# Reading a minibinder interface with BglII, mutation by mutation

The starting design was a 63-residue helical minibinder that lay against the restriction endonuclease BglII, from Bacillales, mainly through its second helix. All structures and binding changes described here are computational predictions, not experimental observations.

Target sequence: MLTPEIKAEWITNTNCEFYIANEMFHRNAELFLKSYPNLKVDITDRLTQKLEGVNHSIRKKNKRKHKGLTADSVNKVIKDSLKAISNLKFEVEYKDGVLFDSPKTGGFDFALFDEDFNIVNFRNYCFGKKAVFQGIDEWTNELDKRVDWKSAADRLNLPDLTKNAGIDLPIIKKVPTVIGEVQFGNWALAYYDMFKVLHLDNLADLDLLIYITGTGELDSYLSDGNVNYQSMEHIINEYSSILKVPIWLIGLDVKPK

Starting binder: GVEALVREFLETARRFAEGEIDYWEYRLLFKVIFYELVQEPAATEADAERVWNSNREILRAYG

In silico complex, binder last:
């Protein structure tokens, strides 16, 4: 039972010191990460921080009141910390051969990808062999939203329509496609996330999934039935015959106060 | 270096062709080698194209 003093202290303390308590590498993801040590270091550094803004609560478990944390606030502070990594894009959706950083249903929390490869794919979608109806409108609209796409298009002399309208421009992908998910929600979302990953890998040749969830005391502070590291480890191992993508599974915990 | 990475690719391709590693192992190892190659300061565009195109041919032959 929490005393009034312990409740007051817990509720007013919005700091959590996070650390990586567990990790698993599926399909040799560790080997892939050795080729990109800055990515591994940057992710690790941003996940092992003392972060403000976590909403503390009192919740009921087994007919007793316990210290709790809201999953939405944990998710938010972790994603906000990751935003310090300058080459990551956030709220990323795959559509028609292109990755879009925009808030849409079915997106991923963050991604790293070859931006030149991506803009050439978008140019080919708008003006290539199987160009969509009104490609110029789509091209203009999306580039007006994104100064970095407009800058890349200028540098690459896109859309290159004088001699290459109706023709797909060739491009070699030189930066891997990495997708990240931060998941502290309902257990069913684990399966939804894996389905999204399978769908994306089938369409776009996904190089690495980074999947971040909770374990230990952090998990104990969240609702029963939430995604956690151990359940994700079991899911990935159980479905290993169809989950062909390298996965870096990360279990975050919080240090005691 | 470039020469070591190309040699590693050729050995990986041989292991795949001879059934020592499966498609998914080959796919991962190729990606590791290729992304290391494109980061190599001495690597040229032609180096990257040759390895990339060799991989495409291998996968086409796999069916």
């Amino acid at each position: 039972m929490l005393t009034p003093e312990i409740k007051a202290e817990w509720i007013t303390n919005t700091n959590c010191e996070f650390y990586i308590a567990n990790e698993m590498f599926h399909r040799n993801a560790e080997l892939f990460l050795k080729s990109y040590p800055n990515l591994k270091v940057d992710i690790t550094d941003r996940l092992t921080q003392k972060l403000e803004g976590v909403n503390h609560s009192i919740r009921k478990k087994n007919k007793r009141k316990h210290k709790g944390l809201t999953a939405d606030s944990v998710n938010k502070v972790i994603k906000d910390s990751l935003k310090a990594i300058s080459n990551l894009k956030f709220e990323v959706e795959y559509k028609d051969g292109v990755l879009f950083d925009s808030p849409k249903t079915g997106g991923f929390d963050f991604a790293l990808f070859d931006e030149d490869f991506n803009i050439v794919n978008f140019r080919n979608y708008c003006f290539g062999k199987k160009a969509v109806f009104q490609g110029i409108d789509e091209w203009t609209n999306e580039l007006d939203k994104r100064v970095d796409w407009k800058s890349a298009a200028d540098r690459l002399n896109l859309p290159d329509l004088t001699k290459n309208a109706g023709i797909d421009l060739p491009i070699i992908k030189k930066v891997p496609t990495v997708i990240g998910e931060v998941q502290f929600g309902n257990w069913a979302l684990a399966y939804y996330d894996m389905f999204k990953v399978l769908h994306l890998d089938n369409l776009a040749d996904l190089d690495l999934l980074i999947y971040i969830t909770g374990t230990g005391e952090l998990d104990s502070y969240l609702s029963d039935g939430n995604v956690n590291y151990q359940s994700m480890e079991h899911i990935i191992n159980e479905y290993s015959s169809i989950l062909k993508v390298p996965i870096w599974l990360i279990g975050l915990d919080v240090k005691p106060k | 270096g470039v020469e070591a990475l190309v040699r590693e690719f050729l050995e990986t391709a041989r292991r795949f062709a001879e059934g020592e590693i499966d498609y998914w192992e080959y796919r991962l190892l190729f990606k590791v080698i290729f992304y290391e190659l494109v980061q190599e300061p001495a690597a040229t565009e032609a180096d990257a194209e040759r390895v990339w195109n060799s991989n495409r041919e291998i996968l086409r032959a796999y069916g």

On the binder's helix 2, Arg27 formed salt bridges with target Asp201 and Asp205, and Lys31 with target Asp205 and Asp207. Binder Tyr35 nestled among target Phe32, Tyr36 and the loop from Lys173 to Pro176, and hydrogen-bonded to target Asp207. Binder Leu28, Val32, Glu36 and Gln39 ran along the target's Asn28 to Tyr36 stretch, while binder Trp24 rested on target Lys244.

From helix 3, binder Glu45 paired with target Lys174, and binder Glu49 and Trp52 joined Phe34 of helix 2 around target Ile172.

Every mutation below is in the binder. Each design was built on and compared with the reference, meaning the best design up to that point.

## 1. Y35D/E45S

With Y35D/E45S present, the binder's hold on the target was predicted to loosen greatly, and the starting design stayed the reference. The variant could not be placed with confidence, so there were no new contacts to read. Aspartate removed a well-surrounded ring and would have put a negative charge near target Asp207, while serine gave up the salt bridge to target Lys174. Either could have contributed.

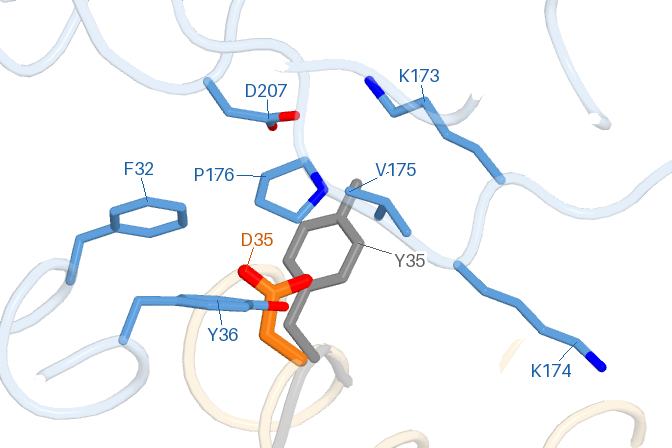
Y35D laid onto the earlier design's pose, with the old side chain in gray, the new one in orange, and target residues including Phe32, Pro176 and Asp207 in blue. These views use one predicted model apiece and draw its polar contacts as dashes; only those that persist from model to model count as bonds in the text.

## 2. L28F/F34Y

The pair L28F/F34Y outperformed the reference in predicted binding and took its place. Binder Leu28 had touched only target Asn28, whereas the larger phenylalanine also reached target Leu31 and Pro246. At binder position 34, the ring shifted from target Ile172 to Lys173 and gained a hydrogen bond to that residue's backbone. A few neighboring contacts lapsed, including binder Val32 against target Leu31. Both mutations looked useful, but neither was tested alone.

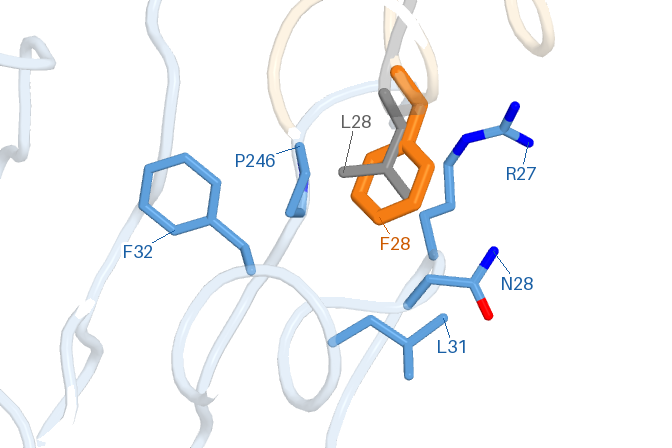
L28F beside target Asn28, Leu31, Phe32 and Pro246.

## 3. F28S/Q39F

Once the binder acquired F28S/Q39F, the complex was expected to be less stable, so neither mutation was kept. Binder Ser28 hydrogen-bonded to target Asn28 and the backbone of target Arg27, but no longer reached target Leu31 or Pro246. Binder Phe39 still lay against target Tyr36, without glutamine's hydrogen bond to the target Ser35 backbone. Binder Tyr34 and Tyr35 also lost some packing, and the new contacts apparently did not cover these losses.

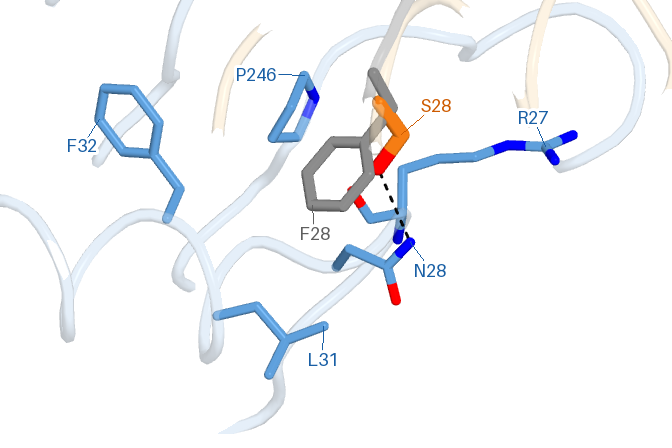
F28S with target Arg27, Asn28, Leu31 and Pro246.

## 4. E36T

E36T, compared with the reference, was predicted to enhance affinity, and it was carried forward with L28F/F34Y. Glutamate had hydrogen-bonded to target Ser35, which threonine only grazed. Elsewhere, binder Phe28 gained target Phe32 and binder Val32 regained target Leu31, although binder Tyr35 lost some packing. A shorter, uncharged side chain may have let helix 2 settle better against the target helix, and that could be worth more than one hydrogen bond.

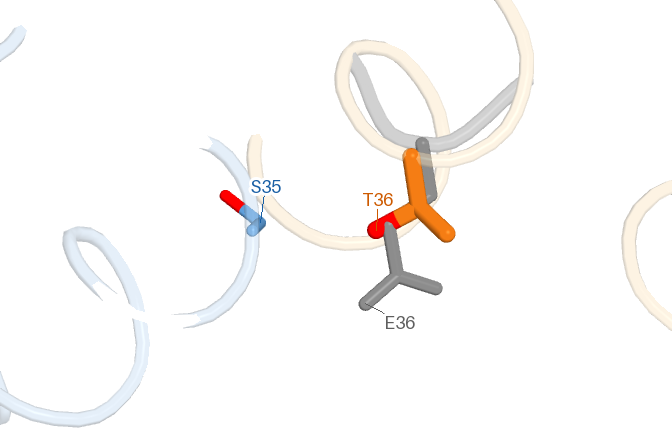
E36T next to target Ser35.

## 5. F28D/Y34V

When F28D/Y34V was introduced, the modelled complex was weaker, and the reference stood. Binder Asp28 formed a salt bridge with target Arg27 but let go of the nonpolar patch of target Leu31, Phe32 and Pro246. Binder Val34 made no lasting contact where tyrosine had held target Lys173. Losing both rings probably outweighed the salt bridge and the hydrogen bonds that appeared elsewhere.

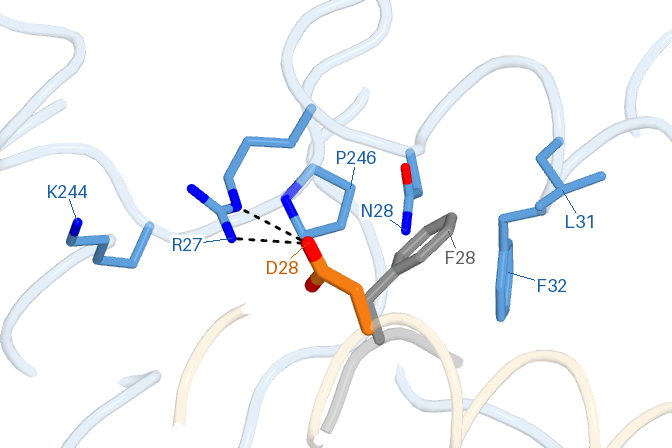
F28D among target Arg27, Asn28, Leu31, Phe32 and Pro246.

## 6. Y34K

With Y34K in place, the binder's predicted grip loosened sharply, and the mutation was dropped. No reliable bound arrangement emerged. Tyrosine had lain against target Lys173 and bonded to its backbone. Lysine removed the ring and would have brought a positive charge toward target Lys173 and Lys174, making repulsion a plausible part of the cost.

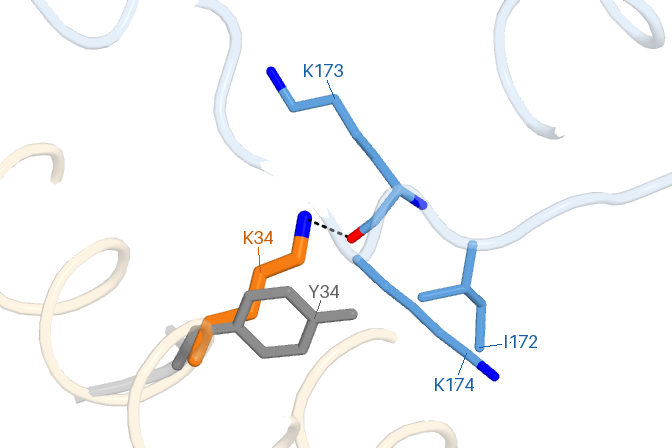
Y34K near target Ile172, Lys173 and Lys174.

## 7. R27H/W52Q

The combination R27H/W52Q fell far short of the reference in computed binding and was set aside. Binder His27 offered a hydrogen bond to target Asp205 in place of arginine's salt bridges to target Asp201 and Asp205, as might be expected of a shorter, mostly neutral side chain. On helix 3, binder Gln52 lost tryptophan's packing against target Ile172 and Lys173. Two separate parts of the interface suffered at once, so the blame could not be divided.

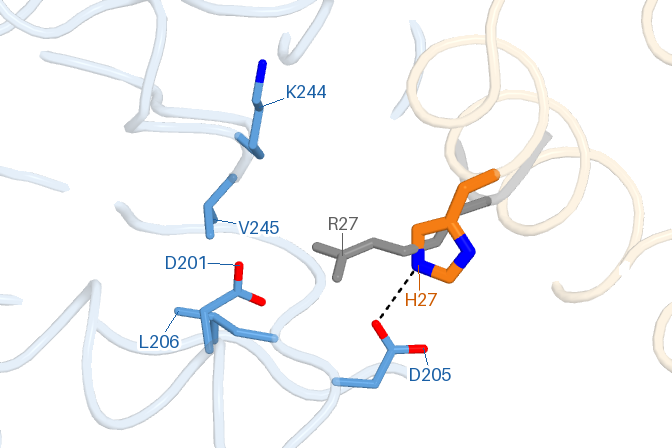
R27H facing target Asp201, Asp205 and Leu206.

## 8. Y35L

With the binder carrying Y35L, the complex was predicted to be much less stable, and tyrosine stayed. Leucine still touched target Phe32 and Pro176, but lost target Lys174 and Val175 along with the hydrogen bond to target Asp207. This single mutation suggested that hydrophobicity alone was not enough here, and that the site favored tyrosine's reach, its hydroxyl, or both.

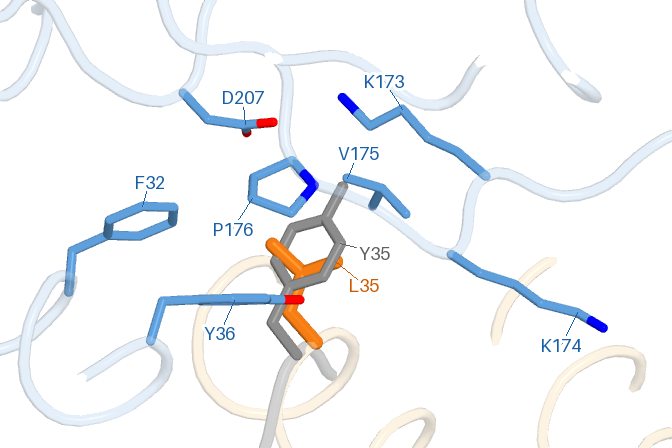
Y35L amid target Phe32, Lys174, Val175, Pro176 and Asp207.

## 9. W24Q/F28E/E45D

W24Q/F28E/E45D was predicted to roughly preserve affinity relative to the reference, which remained unchanged. Binder Gln24 still leaned on target Lys244, and binder Asp45 kept the salt bridge to target Lys174. Binder Glu28 exchanged the ring's nonpolar contacts for packing and a salt bridge with target Arg27, plus a hydrogen bond to target Asn28. Position 28 thus seemed to have a workable polar alternative, though the other mutations could have masked a cost.

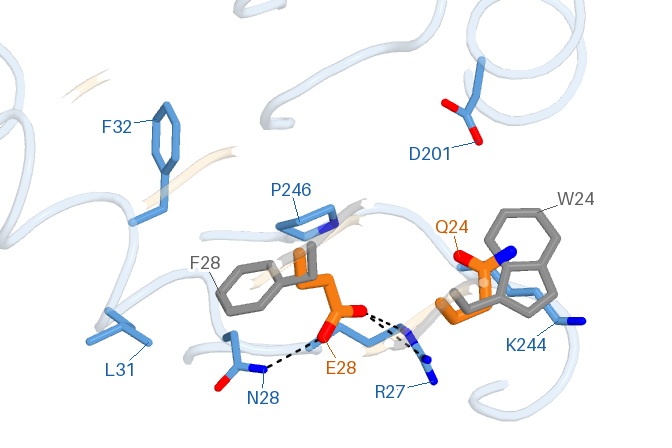
F28E and W24Q with target Arg27, Asn28, Leu31 and Lys244.

## 10. V32T/Y34F/T36H

Introducing V32T/Y34F/T36H made the modelled complex far weaker, and none of the three was retained. Binder Thr32 lost target Leu31, and binder Phe34, lacking the hydroxyl, gave up the target Lys173 backbone and returned to target Ile172. Binder His36 packed against and hydrogen-bonded to target Ser35, while binder Gln39 lost its contacts. As in design 4, a hydrogen bond from position 36 went with the poorer variant, although here its role was not isolated.

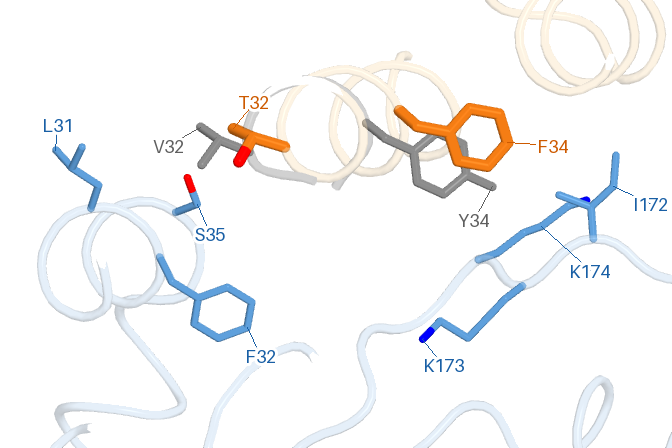
Y34F and V32T with target Leu31, Ser35, Ile172 and Lys173.

## 11. R27K

With R27K present, the binder's hold was expected to loosen, so arginine was kept. Lysine preserved the charge and the salt bridge to target Asp205, but not the one to target Asp201. Arginine's broad guanidinium group can span two carboxylates more readily than lysine's single amine, which probably explained the cost of this conservative swap.

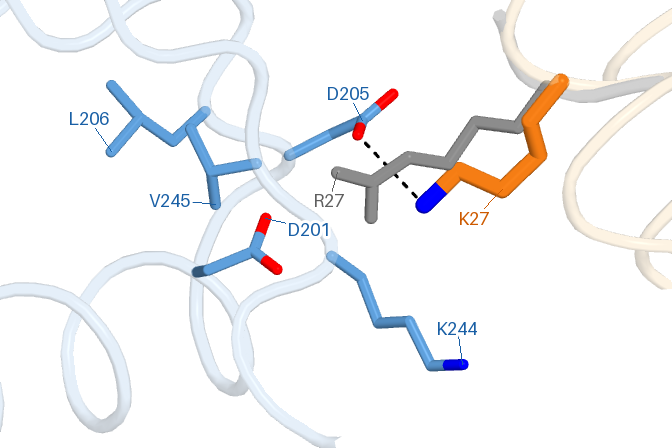
R27K opposite target Asp201 and Asp205.

## 12. F28Y/E49P

The set F28Y/E49P underperformed the reference by a wide predicted margin and was not adopted. Binder Tyr28 gained a hydrogen bond to the target Asn28 backbone but lost target Phe32 and Pro246. Binder Pro49 still touched target Ile172, so its contacts revealed little. Proline lacks the backbone NH that a helix uses for hydrogen bonding, however, and may have destabilized helix 3.

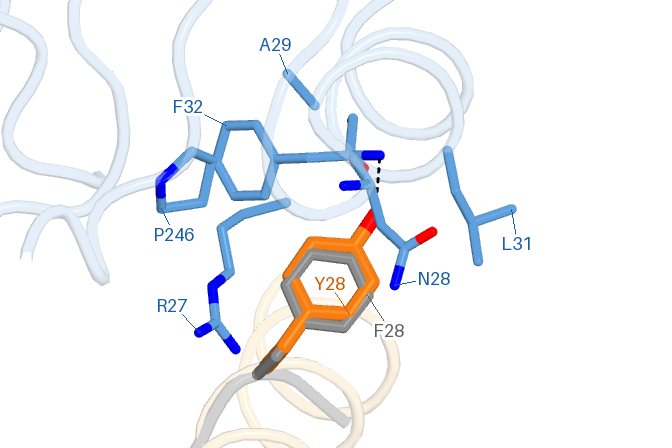
F28Y alongside target Asn28, Leu31, Phe32 and Pro246.

## 13. K31R

After the binder acquired K31R, the computed complex was less stable, and lysine stayed. Arginine kept the salt bridges to target Asp205 and Asp207 and the bond to the target Leu206 backbone, and even added contact with target Phe32. But binder Tyr35 lost that same phenylalanine, and binder Val32 lost target Leu31. The bulkier side chain may have crowded its neighbors out of their packing.

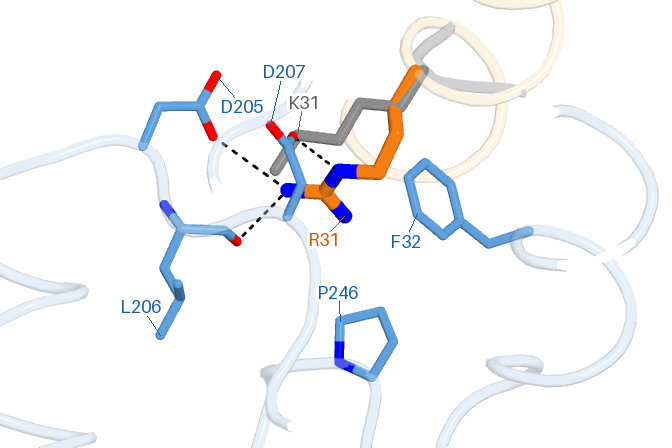
K31R with target Phe32, Asp205, Leu206 and Asp207.

## 14. Y35E/E49R

Y35E/E49R was predicted to reduce affinity severely compared with the reference, and was discarded. There was no trustworthy pose to inspect. As in design 1, an acid replaced the tyrosine that had bonded to target Asp207, suggesting both lost packing and repulsion. Binder Arg49 may also have been unwelcome beside the lysine-bearing target loop that holds Ile172.

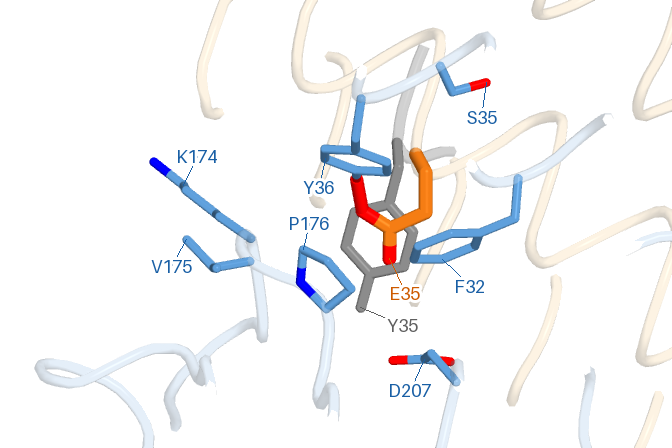
Y35E near target Phe32, Lys174, Val175, Pro176 and Asp207.

## 15. W24D/I58V

When W24D/I58V was introduced, predicted binding was about the same, and the reference was retained. Binder Asp24 stayed against target Lys244 and added a salt bridge to it, while binder position 58 had no persistent target contact before or after. Together with design 9, this suggested that position 24 did not need a large aromatic residue.

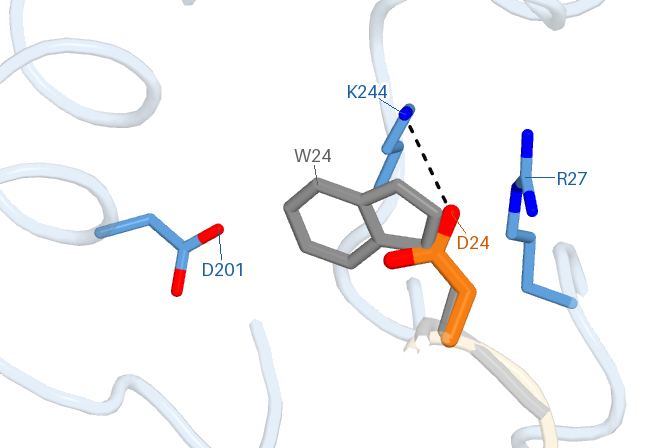
W24D with target Arg27, Asp201 and Lys244.

## 16. W52Y

With W52Y in place, the binder's grip was predicted to hold about steady, leaving the reference as it was. Tyrosine covered target Ile172 and Lys173 just as tryptophan had. Either aromatic ring seemed able to supply a flat face for this stretch of loop.

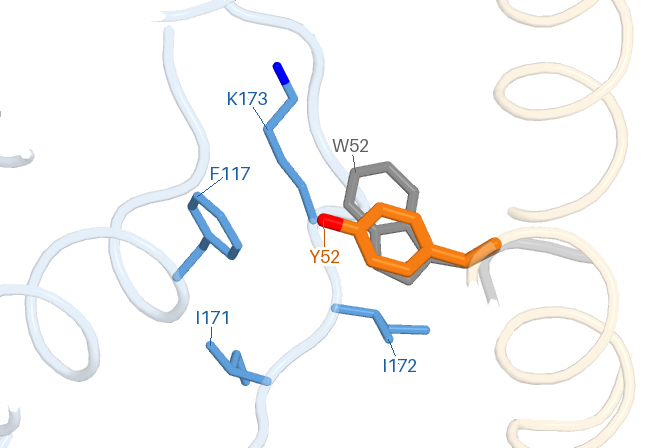
W52Y beside target Phe117, Ile172 and Lys173.

## 17. Q39N/R50Y/N53Y

The set Q39N/R50Y/N53Y surpassed the reference in predicted binding and replaced it. Binder Asn39 kept target Tyr36 but lost the bond to the target Ser35 backbone, and binder position 50 remained out of steady contact. Binder Tyr53 reached target Ile172, which asparagine had not. Binder Trp52 also gained target Phe117, and binder Lys31 gained target Phe32. Broader packing by helix 3 was a reasonable explanation, but no variant separated the three mutations.

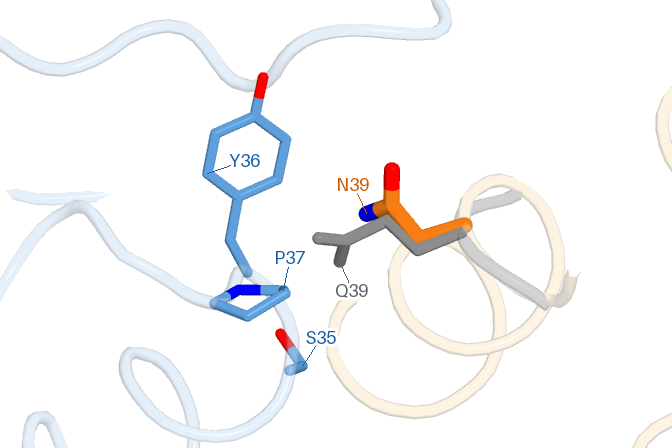
Q39N next to target Ser35, Tyr36 and Pro37.

## 18. F28Y/K31S

Once the binder took on F28Y/K31S, the complex was expected to be less stable, and the pair was left out. Binder Tyr28 again missed target Phe32 and Pro246. Binder Ser31 managed a hydrogen bond to target Asp207, but lost lysine's salt bridges and its bond to the target Leu206 backbone. New contacts, including a hydrogen bond from binder Tyr23 to target Asp205, apparently did not compensate.

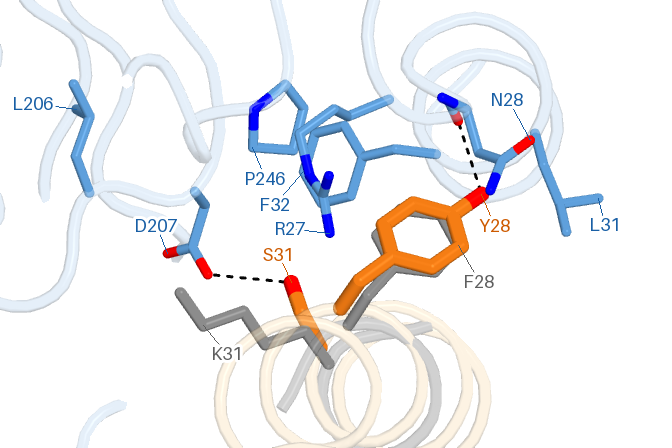
F28Y and K31S with target Asn28, Leu31, Phe32, Asp207 and Pro246.

## The best design and what the target favors

Design 17 was the best overall. It carried L28F/F34Y/E36T/Q39N/R50Y/N53Y, ranked far above the start in predicted binding, and had a confidently modelled interface.

Final binder: GVEALVREFLETARRFAEGEIDYWEYRFLFKVIYYTLVNEPAATEADAEYVWYSNREILRAYG

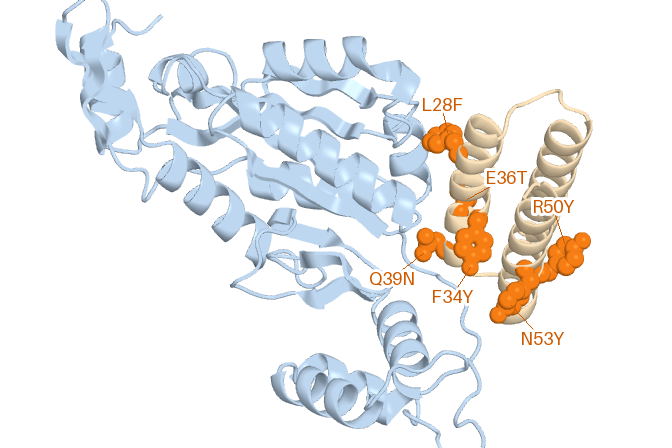
The whole final complex, with the target in pale blue, the binder in pale orange, and side chains that differ from the start as orange spheres.

The predictions favored a binder anchored by Arg27, Lys31, Tyr34 and Tyr35 on helix 2. The two basic residues were not interchangeable: arginine at 27 spanned target Asp201 and Asp205, while lysine at 31 served target Asp205 and Asp207 and seemed to leave room for its neighbors. Binder Tyr34 supplied a ring and a hydrogen bond for target Lys173, and binder Tyr35 filled the space between target Phe32 and the Lys174 to Pro176 loop.

Around that core, the better designs had binder Phe28 on the target's nonpolar patch, Val32 and a small Thr36 facing the target helix, and aromatic residues at binder positions 52 and 53 over target Ile172. There appeared to be latitude for polar residues at binder position 24, either acid at 45, tyrosine at 52 and, in one combination, glutamate at 28.

The predictions argued most directly against leucine at binder position 35, lysine at 34, and swapping arginine and lysine at 27 or 31. Designs with an acid at 35, histidine at 27, serine at 31, proline in helix 3, or serine, aspartate or tyrosine at 28 also lost ground, though each of those came with another mutation.